Scientist: The target is a DUF4279 domain-containing protein from Chryseobacterium.

Target sequence: MTEYILKIEASKQFFPQITSVLGIEPSKTDYAWELSIKENDEVFTKAIPYFISLIEHKRSELEKIGITGGSVSVWLYKVYIGQCNMEFSPAEMKLLSDHDITLCVSCWEDVKDDQVEKNR

Starting minibinder sequence: QPDEDRVAELIAVAARNTAATRDEIERAIIAYVEEHPEEFGPPSREIQFLIQQVKRAVIARLRQ

A model of the two together, with the target as the first chain:
């Protein structure tokens, strides 16, 4: 399973204001304000440009409610079996860099499917 | 500095012999973090990495 997440760390009292500024409901608010795009979603391969497009015109409004560039990040969550391969294009890296957004990667191996061989 | 192993043990003991999903384990870790702001501080990217590390450690303990 692979997922891209726009994450905004803030006190939970600010989450309605973040939603109002961005004009989009979060997918999850357990810890941070999060908007998730999963690998089966239509825009998955365009997640980084999409997230940038949501925030680049709203930076001023976000700053007025205390949301700085350091509080906004993009995460890639990946749970894999055996091998994990990832690619980030120069265009994606430039978009992140130009907008001062950190890409965070959280990968872990799921080992439970490794119990396939029984004839030993 | 938060003690990842202690938190993982606390959550694993509470979740042992339940049908807790990975998401339920993560929410339990988040609840613990938010109940202890003196240990974890305000919301931050660093604590989000910690939450993922603790979740992995909880799942590993539950498999034993």
């Amino acid at each position: 399973m692979t997922e891209y997440i726009l994450k905004i760390e803030a006190s939970k009292q600010f989450f309605p204001q973040i939603t109002s500024v961005l004009g989009i409901e979060p997918s999850k608010t357990d810890y941070a304000w999060e908007l998730s795009i999963k690998e089966n979603d239509e825009v998955f391969t365009k997640a980084i440009p999409y997230f940038i497009s949501l925030i680049e015109h709203k930076r001023s409004e976000l700053e007025k409610i205390g949301i700085t560039g350091g509080s906004v990040s993009v995460w890639l969550y990946k749970v894999y079996i055996g091998q994990c391969n990832m690619e980030f294009s120069p265009a994606e890296m430039k978009l992140l860099s130009d907008h001062d957004i950190t890409l965070c990667v959280s990968c872990w191996e799921d080992v439970k499917d490794d119990q396939v061989e029984k004839n030993r | 500095q938060p003690d990842e192993d202690r938190v993982a043990e606390l959550i694993a003991v509470a979740a042992r012999n339940t049908a807790a999903t990975r998401d339920e384990i993560e929410r339990a870790i988040i609840a613990y973090v938010e109940e202890h702001p003196e240990e974890f501080g305000p919301p931050s990217r660093e604590i989000q990495f910690l939450i993922q590390q603790v979740k992995r450690a909880v799942i590993a303990r539950l498999r034993q």

Colleague: All structures and binding effects here are computed predictions, not measurements.

Scientist: In the starting binder, our template, R27 in helix 2 touches target D30. In helix 3, F49 rests against target W75 and C104, and I51 against target Y31. Does R27N/F49L/I51A make the association less stable?

Colleague: Yes, it is predicted to become far less stable, with no reliable bound arrangement. Shrinking these side chains may leave gaps at the interface, but no single replacement can be blamed.

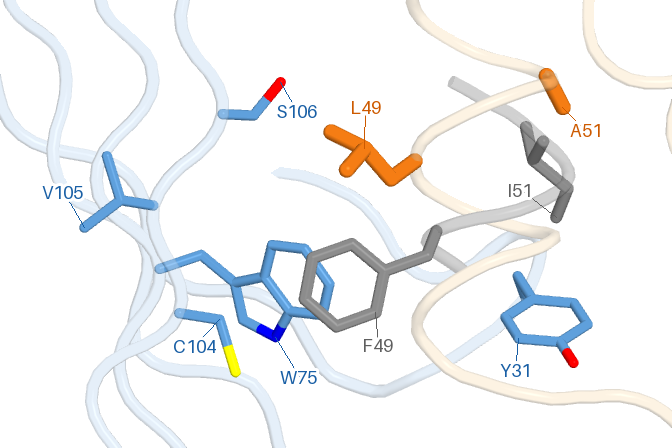
F49L and I51A near target Y31, W75 and C104, with old side chains gray, new ones orange and target residues blue. Here and below, any dashes link polar atoms that lie close in one sampled model; the description keeps to bonds found in a majority of the models.

Scientist: Does I51V alone, at that contact with target Y31, weaken binding?

Colleague: Yes, in the prediction it does. V51 has no lasting contact with the target. Binder Q52 picks up target Y77 and other contacts shift, without compensating. Valine is one carbon shorter, so isoleucine's reach to the Y31 ring probably matters.

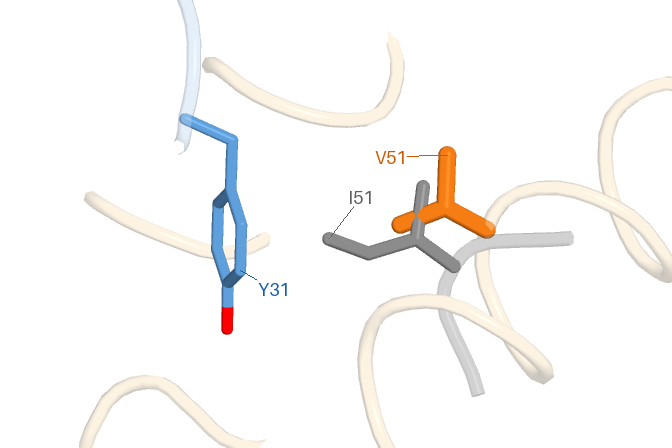
I51V beside target Y31.

Scientist: Binder E26 forms a salt bridge with target K28, the backbone of loop residue S44 hydrogen-bonds to target Y31, and K55 lies against target W108. Would E26Q/S44R/K55A bind any differently from the template?

Colleague: Yes, much more weakly by prediction, and its placement becomes uncertain. A lost charge pair, a bulkier loop residue and lost cover for the tryptophan could each contribute.

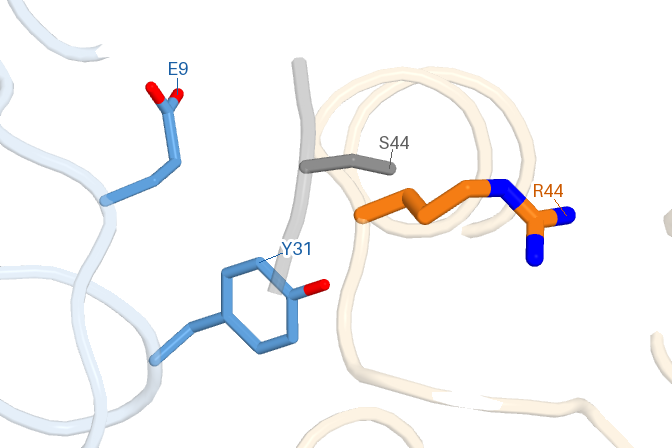
S44R near target E9 and Y31, with the variant laid onto the template's pose.

Scientist: Should I expect S44D alone, where the backbone bonds to target Y31, to boost binding?

Colleague: No, expect a decline. The model finds no dependable way to seat this variant. Aspartate could in principle keep a backbone bond, so I suspect its negative charge, which would sit near target E9.

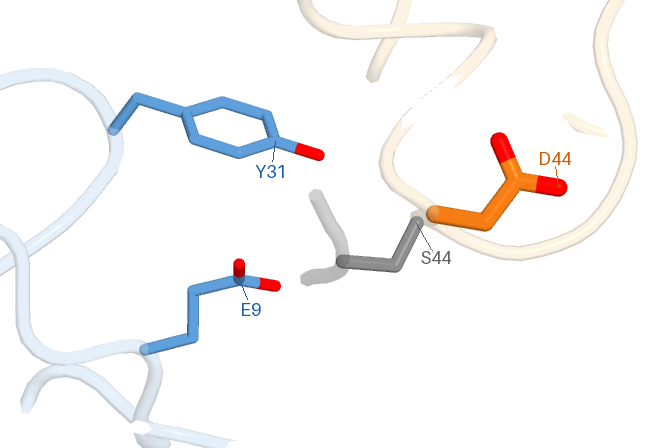
S44D near target E9 and Y31.

Scientist: Next door in the loop, binder P43 touches target A10 and Y31. How would binding shift with P43A?

Colleague: It would likely weaken, and the predicted complex is too uncertain to read contacts from. Proline offers a nonpolar ring and restricts the backbone, so alanine may sacrifice both contact surface and loop shape.

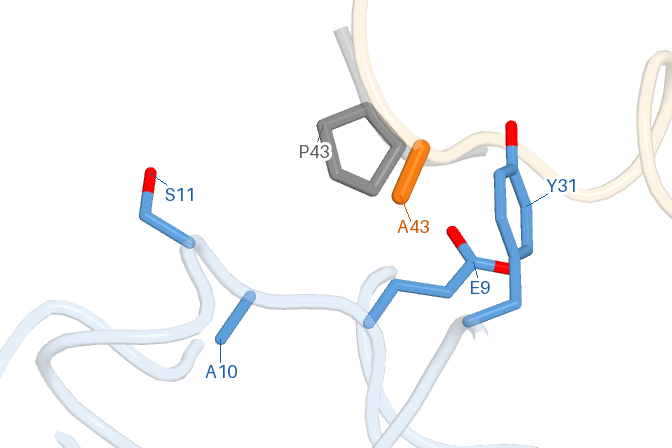
P43A near target E9, A10, S11 and Y31.

Scientist: R56, in binder helix 3, leans on target W108. Does R56K make the association less stable?

Colleague: No, predicted stability is about the same, so the template stays. K56 still touches W108. Lysine also has a long, positively charged side chain, which apparently serves equally well against the ring.

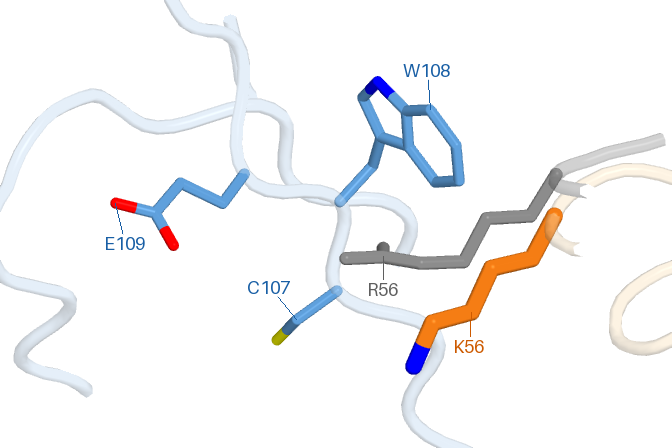
R56K beside target C107, W108 and E109.

Scientist: Along binder helix 2, R27 touches target D30, I30 touches target D30 and Y31, and E34 forms a salt bridge with target K12. Does R27G/I30K/E34R weaken binding?

Colleague: Yes, severely in the prediction, which yields no trustworthy complex. Glycine can destabilize a helix, lysine puts charge into a nonpolar contact, and arginine could repel K12. Their separate effects are unknown.

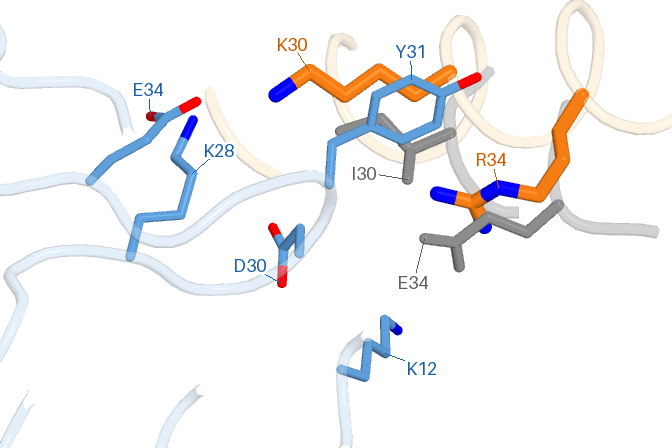
Binder I30K and E34R near target K12, K28, D30 and Y31.

Scientist: Binder E4, in helix 1, has no regular target contact, while R56 meets target W108. Would E4I/R56Q bind any differently?

Colleague: No, essentially no differently in the model, and neither replacement is kept. I4 makes no regular contact either, and Q56 still meets W108, though binder P43 loses target A10. Position 56 seems not to need a positive charge.

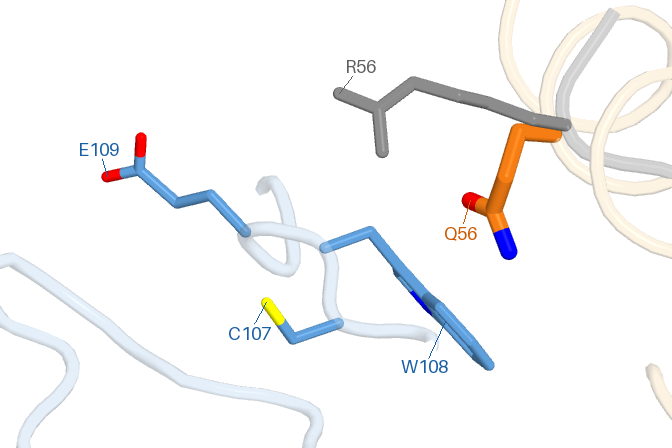
R56Q beside target C107, W108 and E109.

Scientist: R22, in binder helix 2, forms a salt bridge with target D110, and I47, in helix 3, touches target Y31. Should I expect R22P/I47V to boost binding?

Colleague: Yes, a boost is likely, and this variant becomes the template. P22 gives up the salt bridge, V47 keeps the Y31 contact, and binder Q52 now reaches target Y77. Proline may suit the start of the helix, or valine may let helix 3 settle better. The two aren't separated, but the salt bridge looks dispensable.

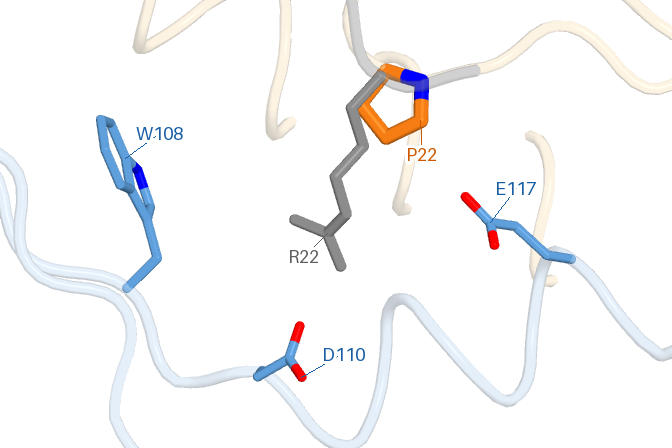
R22P near target W108, D110 and E117.

Scientist: Q48, in binder helix 3, hydrogen-bonds to target K7 and E9 and also touches target Y31 and W75. How would binding shift with Q48S?

Colleague: It would probably strengthen, and S48 joins the template. Serine keeps a hydrogen bond to E9 and contact with W75, while giving up K7 and Y31. Binder P43 also loses Y31. The contacts don't explain the gain, though a small polar residue may fit this spot with less strain.

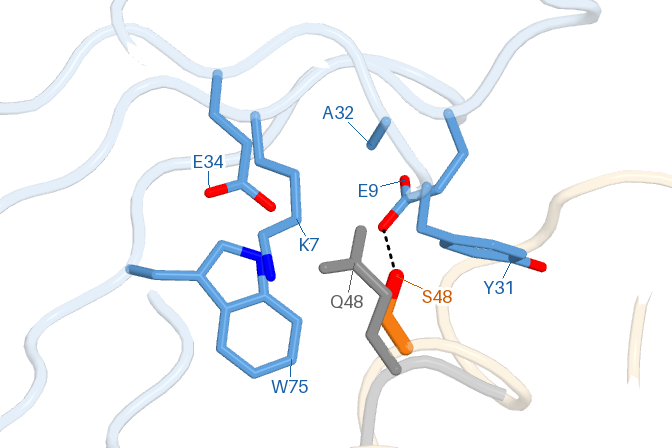
Q48S among target K7, E9, Y31 and W75.

Scientist: Binder V47 now touches target Y31, with S48 against target E9 and W75. Does V47Y/S48W make the association less stable?

Colleague: Yes, the predicted association is far less stable and has no well-defined geometry. Large rings probably crowd a surface already occupied by the target's aromatics, and tryptophan is unlikely to reproduce serine's bond to E9. Either replacement could be responsible.

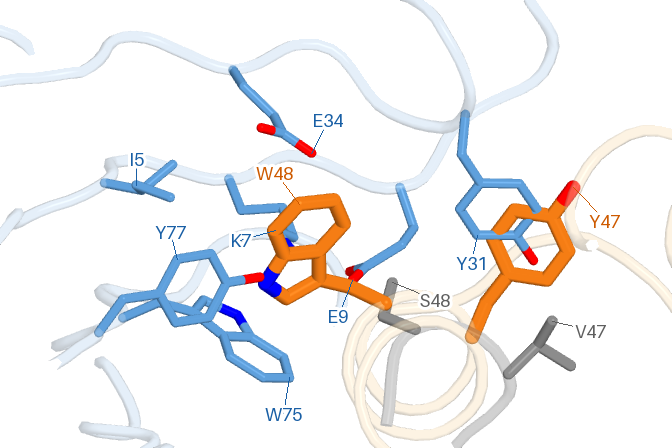
V47Y and S48W near target K7, E9, Y31, W75 and Y77, with the variant laid onto the template's pose.

Scientist: Back at binder R56, against target W108, does R56N weaken binding?

Colleague: No, predicted binding looks unaffected, so the template keeps arginine. N56 holds the W108 contact and adds a hydrogen bond to target Y77. Such a bond may merely replace one with water, and the position appears tolerant of different polar residues.

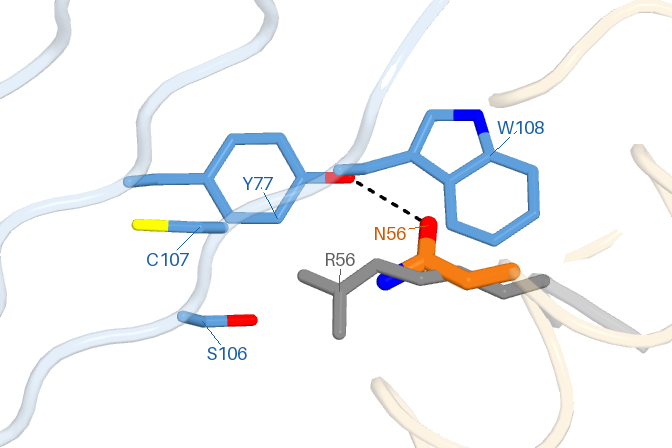
R56N near target Y77, S106, C107 and W108.

Scientist: Would E26Q alone, at the binder's salt bridge with target K28, change binding relative to the template?

Colleague: No, the prediction is essentially unchanged, and it isn't adopted. Q26 only grazes K28, and binder Q52 loses target Y77. That salt bridge seems to add little, which points toward S44R or K55A in the earlier combination, although the template has changed since.

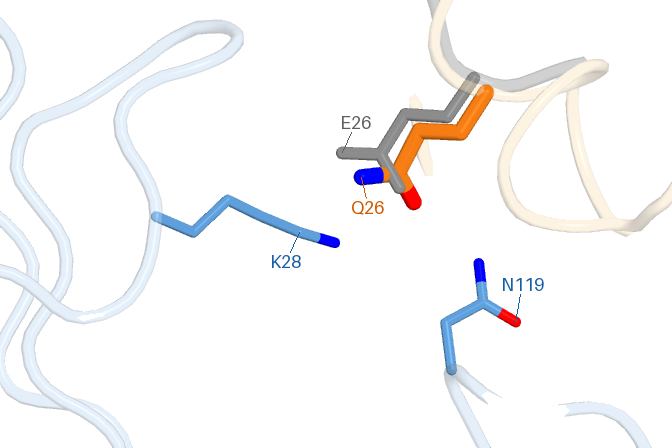
E26Q near target K28 and N119.

Scientist: R45, in binder helix 3, hydrogen-bonds to target T102 and the backbone of target G70, and lies along T102 and C104. Should I expect R45D to boost binding?

Colleague: No, expect a steep decline, with no credible docking. Aspartate is short and cannot donate hydrogen bonds as arginine does, and its negative charge may be unwelcome near target E9. Reach, bonding and charge could all matter here.

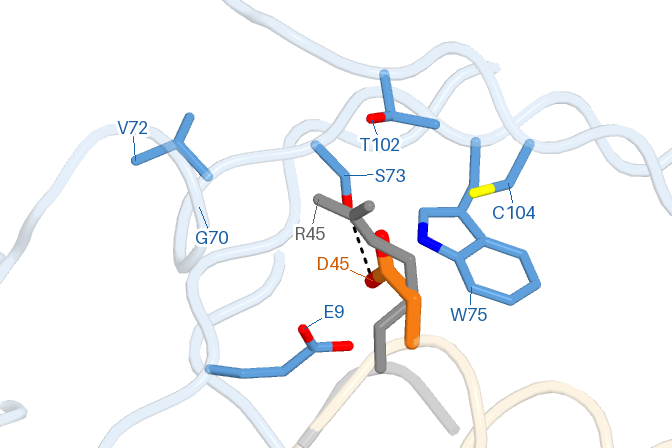
R45D near target E9, G70, W75, T102 and C104.

Scientist: In this template, binder R27 forms a salt bridge with target D30, I30 touches target D30 and Y31, and the S44 backbone bonds to target Y31. How would binding shift with R27Q/I30Y/S44P?

Colleague: It would likely weaken greatly, and the model cannot place the binder with confidence. Glutamine removes the charge pair, tyrosine may be too bulky, and proline lacks a backbone NH and could distort the loop. All are plausible causes around target D30 and Y31.

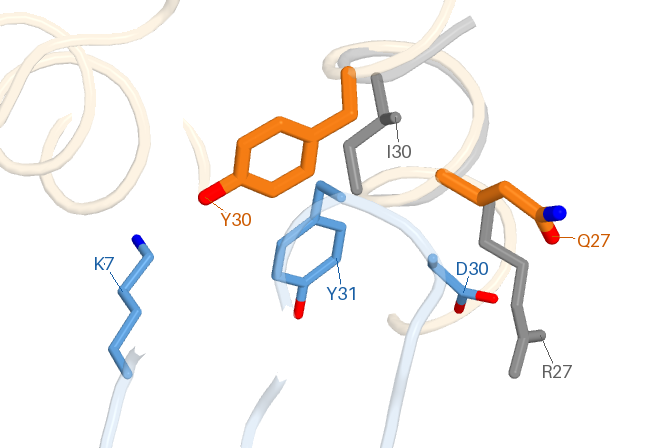
Binder R27Q and I30Y near target K7, D30 and Y31.

Scientist: Binder P43 now touches target E9 and A10, Q52 touches target Y77, and Q64, at the chain's end, has no lasting contact. Does P43L/Q52R/Q64R make the association less stable?

Colleague: Yes, far less stable by prediction. Yet L43 touches target E9 and Y31, and R52 keeps Y77, reaches target W108 and hydrogen-bonds to target S106. R64 stays free. These contacts don't explain the drop. Given P43A, I suspect the loss of proline's hold on the loop, though the other replacements may contribute.

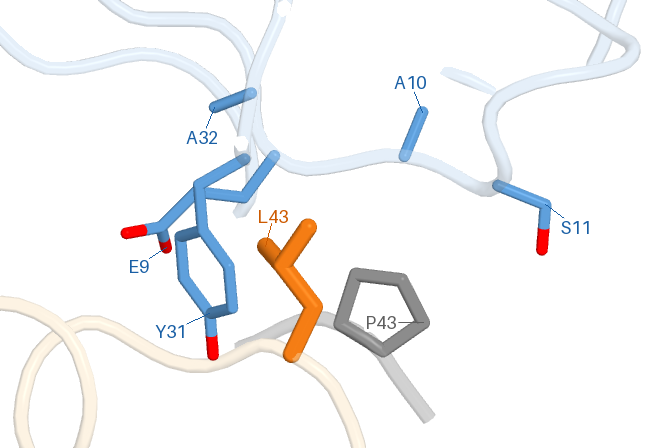
P43L near target E9, A10, S11, Y31 and A32.

Scientist: The binder's S44 backbone bonds to target Y31, F49 touches target W75 and C104, and R56 touches target W108. Does S44N/F49L/R56H weaken binding?

Colleague: No, it is predicted to strengthen it, and all three enter the template. N44 keeps the backbone bond, L49 keeps W75 but leaves C104, and H56 keeps W108. Binder P43 regains Y31, and binder R63 touches target V111. No replacement earns the credit alone. Still, asparagine is tolerated here where the similarly sized aspartate wasn't, supporting the charge explanation, and F49L need not have caused the first variant's decline.

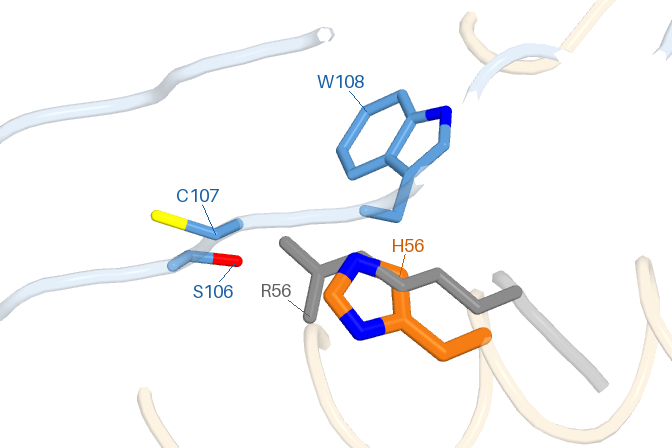
R56H beside target S106, C107 and W108.

Scientist: Which design comes out best overall?

Colleague: That one, carrying R22P/S44N/I47V/Q48S/F49L/R56H. It is predicted to bind far better than the starting design, with a confidently modelled interface.

Final sequence: QPDEDRVAELIAVAARNTAATPDEIERAIIAYVEEHPEEFGPPNREVSLLIQQVKHAVIARLRQ

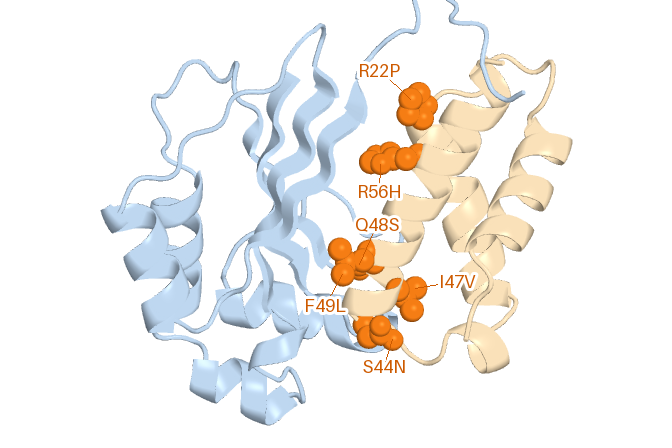
The whole final complex, with the target pale blue, the binder pale orange and side chains that differ from the start as orange spheres.

Scientist: So what does this target want from a binder?

Colleague: The predictions favor a close nonpolar fit around target Y31, made by binder I30, P43, V47 and I51. Keep isoleucine's reach at 51 and proline at 43, with a modest, neutral residue at 44 whose backbone bonds to Y31. They also favor a long hydrogen-bond donor, arginine, at 45 against target T102 and C104, and a small polar residue at 48 by target E9 and W75. Leucine at 49 suffices to cover W75.

Against target W108, binder position 56 accepts varied polar side chains, and the salt bridges from binder 22 and 26 look optional. Binder R27, I30, E34 and K55 were changed only in combinations predicted to bind far worse, so keeping them is prudent, though their individual worth is unknown. The predictions argue against negative charge at 44 or 45, trimming 51, and large aromatics at 47 and 48 together.